The target is large ribosomal subunit protein eL31 from Adineta steineri.

Target sequence: MVNTKTKKGESGSSKKQITNEVVTREYSVNLHKRLHGVAFKKRAPRAVKELKKFAEKMMKTPDVRIDSKLNKEIWSQGINHVPYRVRVRLARQRNEDEDSPHKLYTLVTFVRVPSFKGLLTANVDNE

Starting nanobody, numbered sequentially rather than by an antibody scheme: QVQLAESGGGLVQAGGSLRLSCAASGRTDNIYSEGWFRQAPGKERDFVAGIYVFTGRTYYADSVKGRFTITRDNYKNTLYLQMDSLKPEDTAVYYCKGRQLLPDPYRTAAVWGQGTLVTVSS

Predicted complex (target, then binder):
Amino acid sequence: MVNTKTKKGESGSSKKQITNEVVTREYSVNLHKRLHGVAFKKRAPRAVKELKKFAEKMMKTPDVRIDSKLNKEIWSQGINHVPYRVRVRLARQRNEDEDSPHKLYTLVTFVRVPSFKGLLTANVDNE
Amino acid sequence: QVQLAESGGGLVQAGGSLRLSCAASGRTDNIYSEGWFRQAPGKERDFVAGIYVFTGRTYYADSVKGRFTITRDNYKNTLYLQMDSLKPEDTAVYYCKGRQLLPDPYRTAAVWGQGTLVTVSS
């Protein structure tokens, strides 16, 4: 096999940066507050845009992807009934797109919860 | 499906300006990023500039920062590249590229235009 040259530098710990590239966190996002003043016919598409902005801000990645289940959840109640609050999981991962100069991306997925009472931001290790 | 068509290439003298356009047609609703690449004769295709469609965030190769500006008109589904202070080294075929988000969110697909030639004479 002549294509093993992409593996290099497993020479041990590269200090403390190992864990801060790939992280997973959960957030409760108040969509009602973020959609204040938005016409009801524009709320669902605006909610998706706000979630992308939120993920970009929290994870510091310009490459943000929305899972289809989350998108369906926001749209499933029609344009007029965007959920007041949504629980999301933000998973930052290495980008395998060689054309992109951005080494990391964030996938935003839906987390169904019975209640938002008592839920705070949580780190979820993805191992 | 999705087609990308570049226009605006041509011959320009060093120090001059040129504006490229890339019109997207077909199913454009799953394009999440677009960009410009270029290929000089005998060289590999190089990244020039990119934009994330929904946030408007732009990014550039170091060789063109401060000289080139990427913009997008979401009404027309048209991507632009304003090229200022052109140098002979900018001579290349310029390609428009879009990336589409697939149903599997871990995967994306690239769509390329046919290219437009830019020649910068000294």

All structures and outcomes below are computed predictions, and none has been tested experimentally.

## Variant 1

The binder takes arginine in place of Tyr52, glutamate in place of Arg57 and leucine in place of Tyr59, all in CDR2, and tyrosine in place of Lys97 in CDR3. Tyr52 and Tyr59 lie against the target's Pro62, Asp63, Pro101 and His102 between them, while Arg57 and Lys97 form salt bridges with its Glu56 and Asp99, respectively.

These substitutions would seem to leave predicted affinity far below that of the starting design. No reliable pose emerges. Lost aromatic surface and a new negative charge facing Glu56 are both plausible causes.

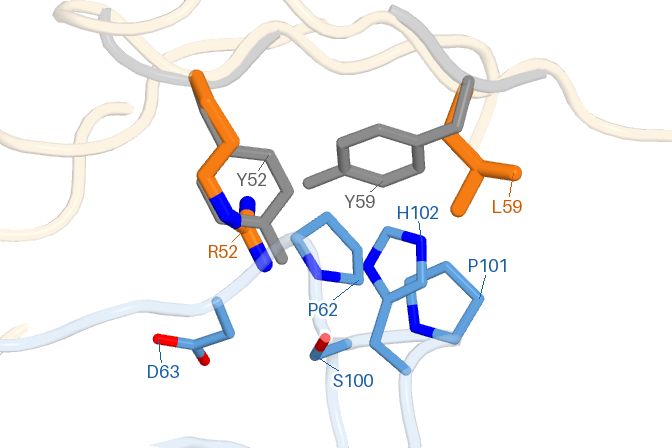
Arginine in place of Tyr52 and leucine in place of Tyr59, laid onto the earlier pose near target Pro62, Asp63, Pro101 and His102, with old side chains gray, new ones orange and target residues blue. These views use one predicted model apiece and draw its polar contacts as dashes; the text goes by what most predictions agree on, which may be fewer bonds.

## Variant 2

This variant has phenylalanine in place of Tyr32 (CDR1) and arginine in place of Thr108 (CDR3). Both original residues graze the target's Arg65, and Tyr32 also brushes Asp63.

Its affinity probably sinks far below that of the starting design, and its placement is uncertain. The tyrosine hydroxyl may matter, or the added arginine may repel Arg65.

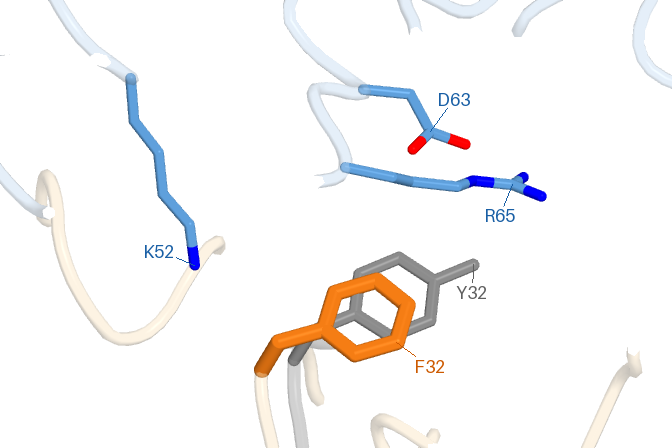
Phenylalanine in place of Tyr32, with target Lys52, Asp63 and Arg65.

## Variant 3

The single substitution is valine in place of Leu101, a CDR3 residue resting against Arg65 on a target strand.

The predicted consequence for complex formation is a gain, making this the best design so far. Valine keeps the Arg65 contact. Elsewhere, binder Tyr32 and Tyr52 gain hydrogen bonds to target Asp97 and Ser100, respectively, and binder Thr55 meets Glu56. The shorter side chain may let neighboring loops settle closer.

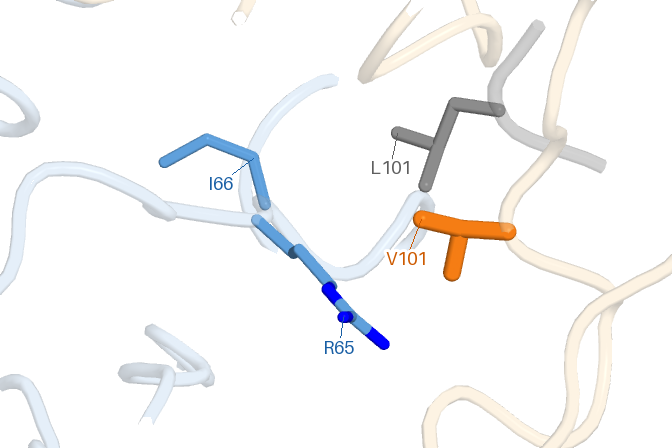
Valine in place of Leu101, with target Arg65 and Ile66.

## Variant 4

The Val101 design receives leucine in place of Tyr32 and phenylalanine in place of Tyr52. Tyr32 contacts the target's Asp63 and Arg65 and hydrogen-bonds to Asp97. Tyr52 covers its Pro62, Asp63 and His102, hydrogen-bonding to Ser100 and His102.

Introducing the pair is predicted to lower binding sharply. The pose shifts, and binder Thr55 loses its hold on Glu56 and Pro62, although binder Lys97 gains a salt bridge to Asp97. Phe52 keeps the ring contacts without the hydrogen bonds, whereas Leu32 retains only Arg65, suggesting that position 32 is the more disruptive change.

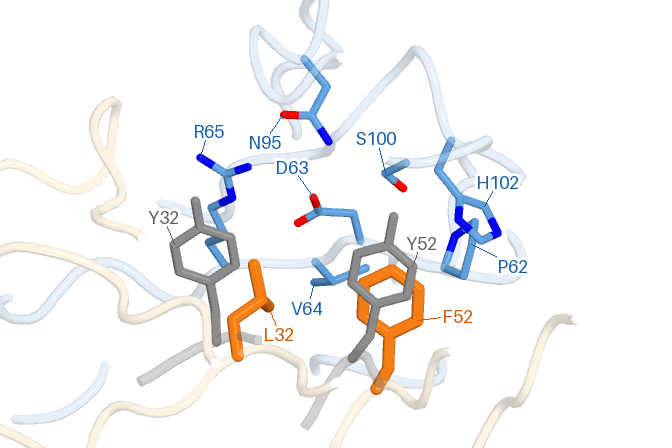
Phenylalanine in place of Tyr52 and leucine in place of Tyr32, with target Pro62, Asp63, Arg65 and His102.

## Variant 5

Here CDR3 has isoleucine in place of Tyr106, whose ring lies across the target strand residues Gln93 and Leu107.

The result is a probable severe impairment of binding, with no dependable pose. Since nothing else changes, hydrophobicity alone appears insufficient here. A short, branched side chain presumably cannot span the surface that a flat ring covers.

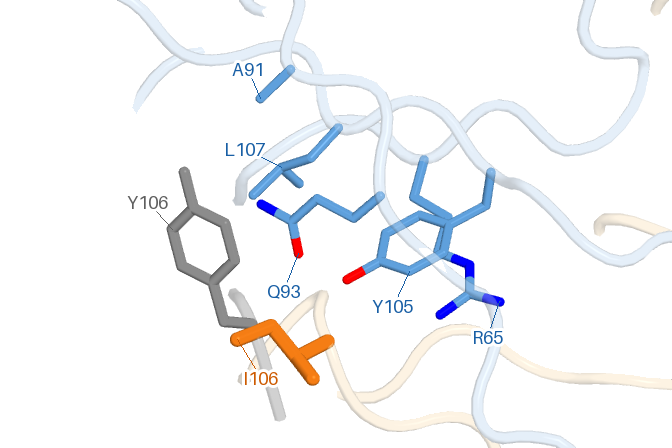
Isoleucine in place of Tyr106, with target Gln93, Tyr105 and Leu107.

## Variant 6

The substitutions are tyrosine in place of Asp29, phenylalanine in place of Tyr32, lysine in place of Arg57 and glycine in place of Arg99. Asp29, in CDR1, skims the target's Asn71, and Tyr32 engages Asp63, Arg65 and Asp97. Arg57 pairs with Glu56, and Arg99, in CDR3, with Asp97 and Asp99.

It would seem that predicted affinity ends up much lower. Tyr29 rests on Asn71, but Phe32 keeps only Arg65, Lys57 keeps only Pro62, and Gly99 makes no lasting contact. Losing polar links to the target's acidic loop may be the main cost.

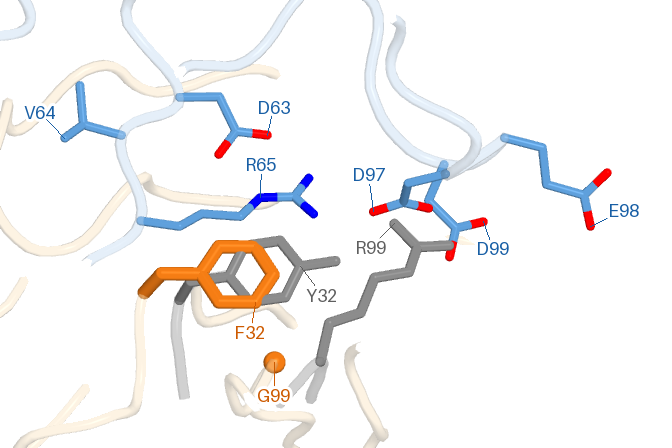
Phenylalanine in place of Tyr32 and glycine in place of Arg99, with target Asp63, Arg65, Asp97 and Asp99.

## Variant 7

This variant carries histidine in place of Tyr52, glutamine in place of Tyr59, isoleucine in place of Val101 and tryptophan in place of Tyr106. Tyr52 and Tyr59 line the target's Ser100–His102 loop, Val101 touches Arg65, and Tyr106 covers Gln93 and Leu107.

Its affinity probably falls far short of the best design so far. The model cannot place it with confidence, so the cause is unresolved. Smaller, more polar CDR2 side chains may cover the loop poorly, or the enlarged CDR3 residues may crowd the strands.

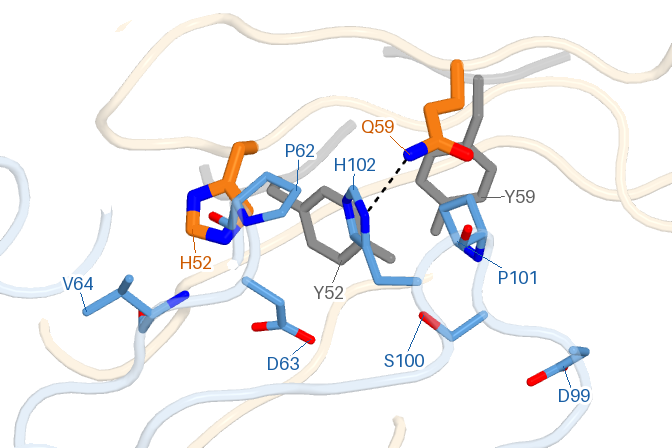
Histidine in place of Tyr52 and glutamine in place of Tyr59, with target Pro62, Ser100, Pro101 and His102.

## Variant 8

The binder takes methionine in place of Tyr32, tyrosine in place of Phe54, valine in place of Thr55 and serine in place of Pro103. Tyr32 engages the target's Asp63, Arg65 and Asp97. In CDR2, Phe54 leans on Lys52, and Thr55 touches Glu56 and hydrogen-bonds to the Pro62 backbone. Pro103 grazes Asp67.

The computed consequence is a large loss of binding. Met32 keeps only Asp63, and Val55, lacking a hydroxyl, only Glu56. Tyr54 stays on Lys52 and Ser103 brushes Ser68, while binder Tyr52 and Tyr59 release Ser100. The lost hydrogen bonds may have held the loops in register.

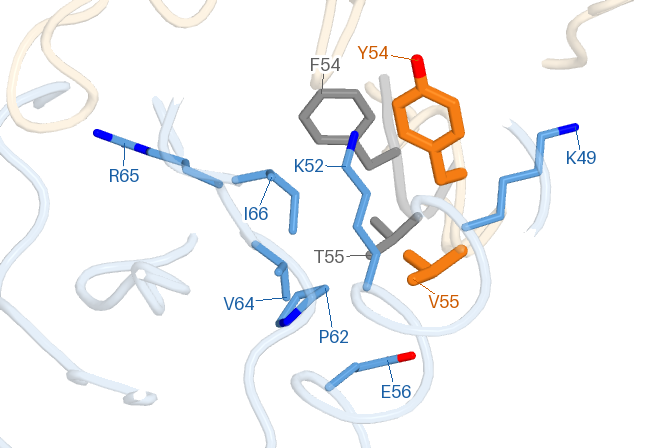
Tyrosine in place of Phe54 and valine in place of Thr55, with target Lys52, Glu56 and Pro62.

## Variant 9

CDR2 receives phenylalanine in place of Tyr52 and valine in place of Arg57. Both original residues touch the target's Pro62. Tyr52 also hydrogen-bonds to Ser100 and His102, and Arg57 forms a salt bridge with Glu56.

Introducing these substitutions is predicted to raise binding, and both join Val101 in the best design so far. Phe52 still covers Pro62, Asp63 and His102, and Val57 meets Pro62. The polar bonds are therefore dispensable here, perhaps because nonpolar contact with proline costs less desolvation. Neither substitution can be credited alone, but tolerance of Phe52 casts further suspicion on Leu32 in variant 4.

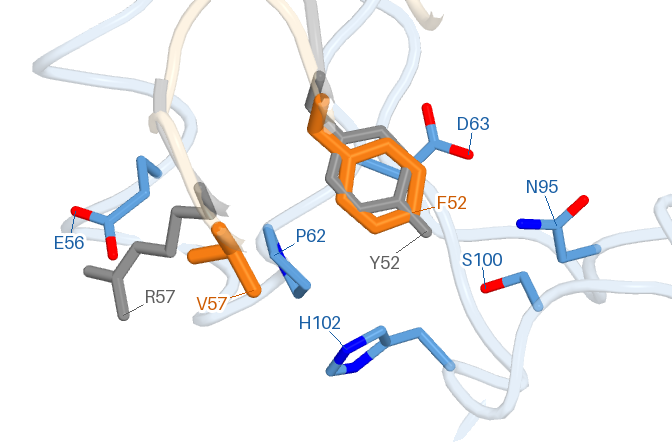
Phenylalanine in place of Tyr52 and valine in place of Arg57, with target Glu56, Pro62, Asp63 and His102.

## Variant 10

CDR3 now has glycine in place of Leu102, which has no persistent target contact, and phenylalanine in place of Tyr106, which covers the target's Gln93 and Leu107.

The effect on binding is probably negligible, and neither substitution is kept. Gly102 stays clear of the target, and Phe106 preserves the tyrosine's contacts. Together with variant 5, this suggests that the ring matters more than its hydroxyl.

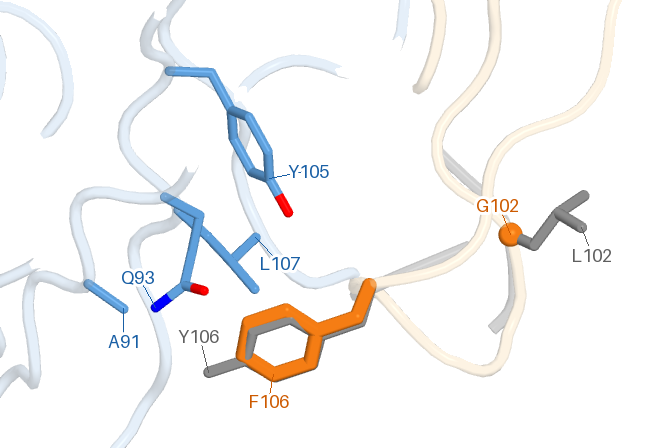
Phenylalanine in place of Tyr106 and glycine in place of Leu102, with target Gln93 and Leu107.

## Variant 11

The substitutions are tyrosine in place of Phe52, tyrosine in place of Phe54, arginine in place of Val57 and phenylalanine in place of Tyr106. Phe52 and Val57 share the target's Pro62, Phe54 lies along Lys52 and Lys53 of a target helix, and Tyr106 covers Gln93 and Leu107.

Predicted affinity would seem to be much lower, even though Tyr52 and Arg57 restore their earlier polar bonds and Phe106 keeps its contacts. Tyr54 stays on Lys52 but trades Lys53 for Arg65 and Ile66. Its hydroxyl may be poorly accommodated, although reversing variant 9 probably contributes too.

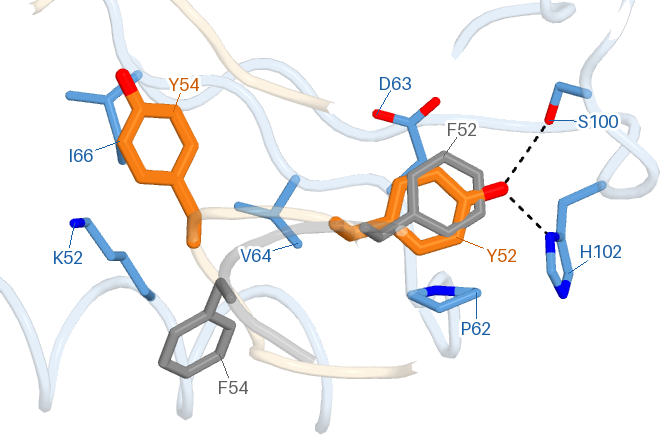
Tyrosine in place of both Phe52 and Phe54, with target Lys52, Pro62, Ile66 and His102.

## Variant 12

This variant has histidine in place of Tyr32, isoleucine in place of Thr55, lysine in place of Arg99 and aspartate in place of Pro105. Tyr32 contacts the target's Asp63 and Arg65, Thr55 bonds to the Pro62 backbone, Arg99 pairs with Asp97 and Asp99, and Pro105 sits against Asp67 and Leu107.

Its affinity probably drops far below that of the best design so far, and no trustworthy pose is found. Possible causes include the missing threonine hydroxyl and repulsion between the new aspartate and Asp67.

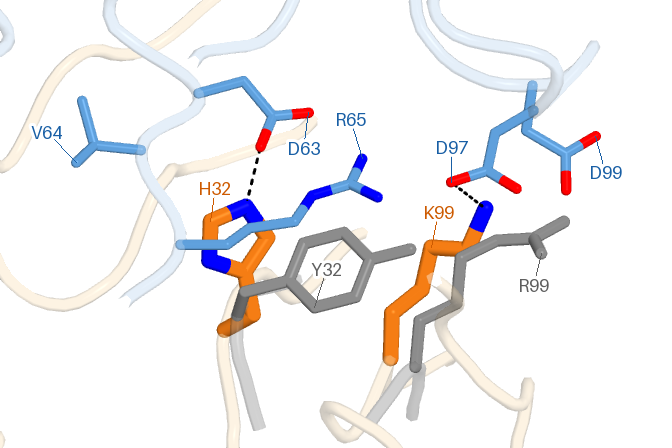
Histidine in place of Tyr32 and lysine in place of Arg99, with target Asp63, Arg65, Asp97 and Asp99.

## Variant 13

The binder takes glutamate in place of both Phe52 and Phe54. The first ring covers the target's Pro62, Asp63 and His102, and the second its Lys52 and Lys53.

A large loss is predicted, with no well-defined complex. Glu54 could in principle pair with the lysines, but their hydrocarbon stems may favor a ring. Glu52 would also bring a negative charge beside Asp63.

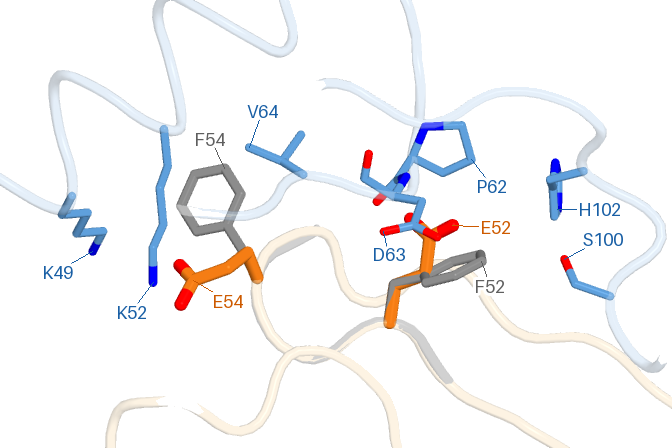
Glutamate in place of Phe54 and Phe52, laid onto the earlier pose near target Lys52, Pro62, Asp63 and His102.

## Variant 14

The only change is leucine in place of Phe54, the binder residue against the target's Lys52 and Lys53.

Introducing leucine is expected to lower binding. Leu54 touches Lys52, Val64, Arg65 and Ile66 and makes a backbone hydrogen bond to Lys52, while binder Thr55 gains Val64. The wider contacts do not explain the decline. As with Tyr54 in variant 11, however, Lys53 is released, hinting that phenylalanine fits the helix better.

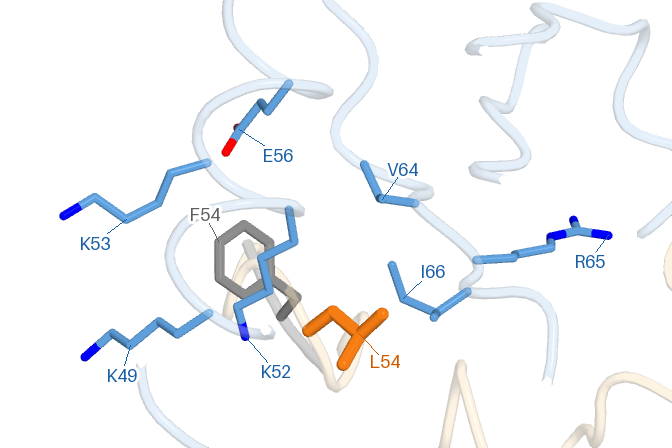
Leucine in place of Phe54, with target Lys52, Lys53, Val64 and Ile66.

## Variant 15

The substitutions are threonine in place of Ile31 (CDR1), alanine in place of Thr58 (CDR2), and glutamate in place of Gln100 and serine in place of Thr108 (both CDR3). Only Thr108 reaches the target, grazing Arg65.

The outcome is a probable improvement in binding, and all four pass into the best design so far. None of the new residues contacts the target consistently. Binder Tyr32 gains a hydrogen bond to Arg65, while Arg99 loses its salt bridge to Asp99. The contacts offer no clear explanation, and the effect may be indirect, through loop shape or charge.

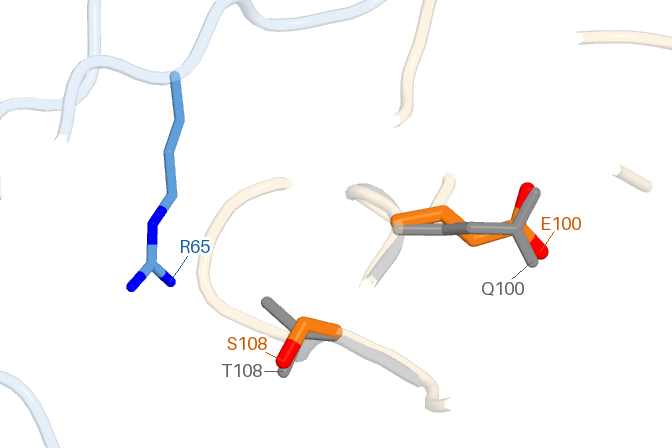
Serine in place of Thr108 and glutamate in place of Gln100, with target Arg65.

## Variant 16

This variant carries histidine in place of Tyr32, tryptophan in place of Phe54, leucine in place of Arg99 and lysine in place of Tyr106. Tyr32 hydrogen-bonds to the target's Arg65, Phe54 meets Lys52 and Lys53, Arg99 pairs with Asp97, and Tyr106 covers Gln93 and Leu107.

It would seem that these changes leave predicted affinity far lower, without a credible pose. Contacts in every CDR are altered at once, so no single cause can be assigned, though losing the ring at 106 was damaging by itself in variant 5.

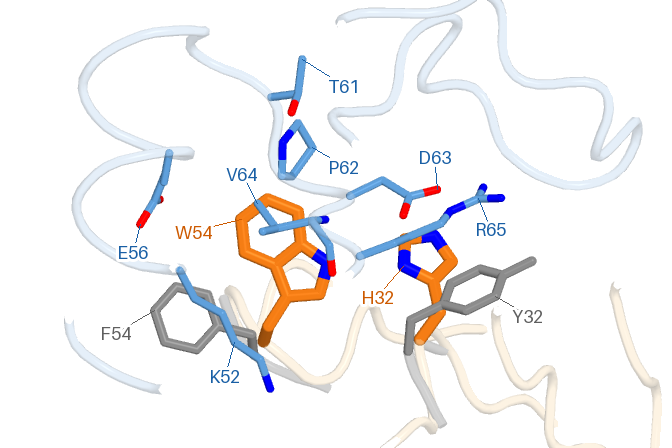
Tryptophan in place of Phe54 and histidine in place of Tyr32, laid onto the earlier pose near target Lys52, Asp63 and Arg65.

## Variant 17

The binder takes serine in place of Arg27 (CDR1) and glycine in place of Pro103 (CDR3). Both original residues brush the target's Ser68, and Pro103 also skims Asp67 and Lys69.

The variant's affinity probably stays level with the best design so far, and it is not carried forward. Ser27 leaves the target, while the Gly103 backbone hydrogen-bonds to Ser68. Binder Asn30 and Tyr106 gain hydrogen bonds to Asn71 and Arg65, respectively, but Tyr32 loses Asp63, Val101 loses Arg65 and Pro105 loses Asp67. These changes may roughly cancel.

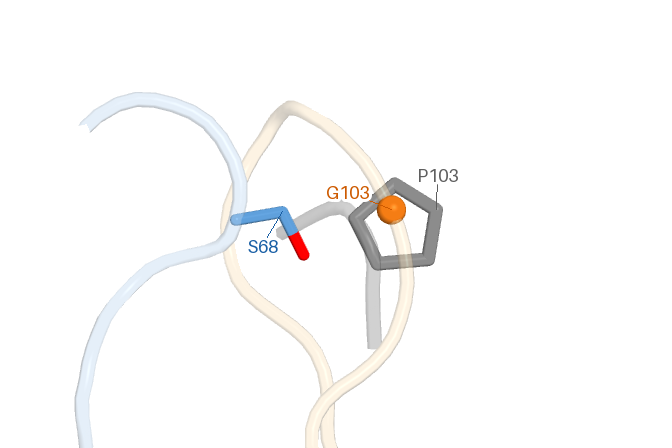
Glycine in place of Pro103, with target Ser68.

## Final design

The best design overall is variant 15, which also carries the substitutions of variants 3 and 9. It is predicted to bind far better than the starting nanobody, with a confidently modelled interface.

Final sequence: QVQLAESGGGLVQAGGSLRLSCAASGRTDNTYSEGWFRQAPGKERDFVAGIFVFTGVAYYADSVKGRFTITRDNYKNTLYLQMDSLKPEDTAVYYCKGREVLPDPYRSAAVWGQGTLVTVSS

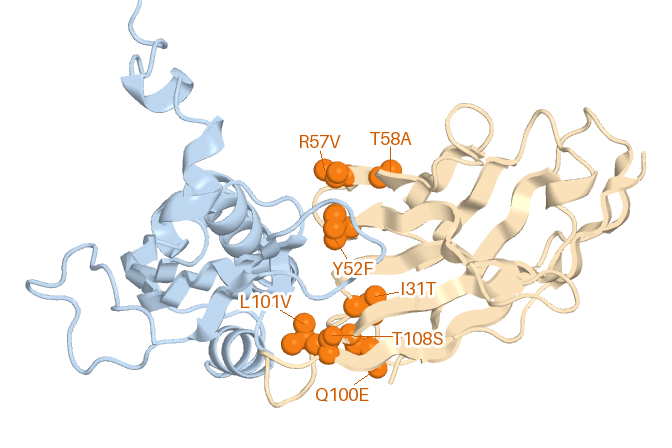
The final complex, with the target pale blue, the binder pale orange and the side chains that differ from the start as orange spheres.

## What the predictions favor

The predictions favor aromatic rings at several binder positions. Phenylalanine at 54 suits the target's Lys52 and Lys53 better than leucine does. Tyrosine or phenylalanine at 106 covers Gln93 and Leu107, where isoleucine fares poorly. Either ring serves at 52 against Pro62, Asp63 and His102, with phenylalanine preferred when paired with valine at 57. Valine also beats leucine at 101, beside Arg65.

The favored polar contacts join binder Tyr32 to Arg65, Thr55 to the Pro62 backbone and Arg99 to Asp97. Every variant altering one of these residues is predicted to be far worse, although none was changed alone. Binder Tyr59 against Ser100 and Pro101, Pro105 against Asp67 and Leu107, and framework Phe37 and Phe47 against Asp99 complete the interface.

The predictions argue against trading the interface rings for charged or aliphatic side chains, and against assuming that more hydrogen bonds or salt bridges mean tighter binding. Peripheral binder positions such as 27, 31, 58, 100, 102 and 103 appear to leave the most room for change.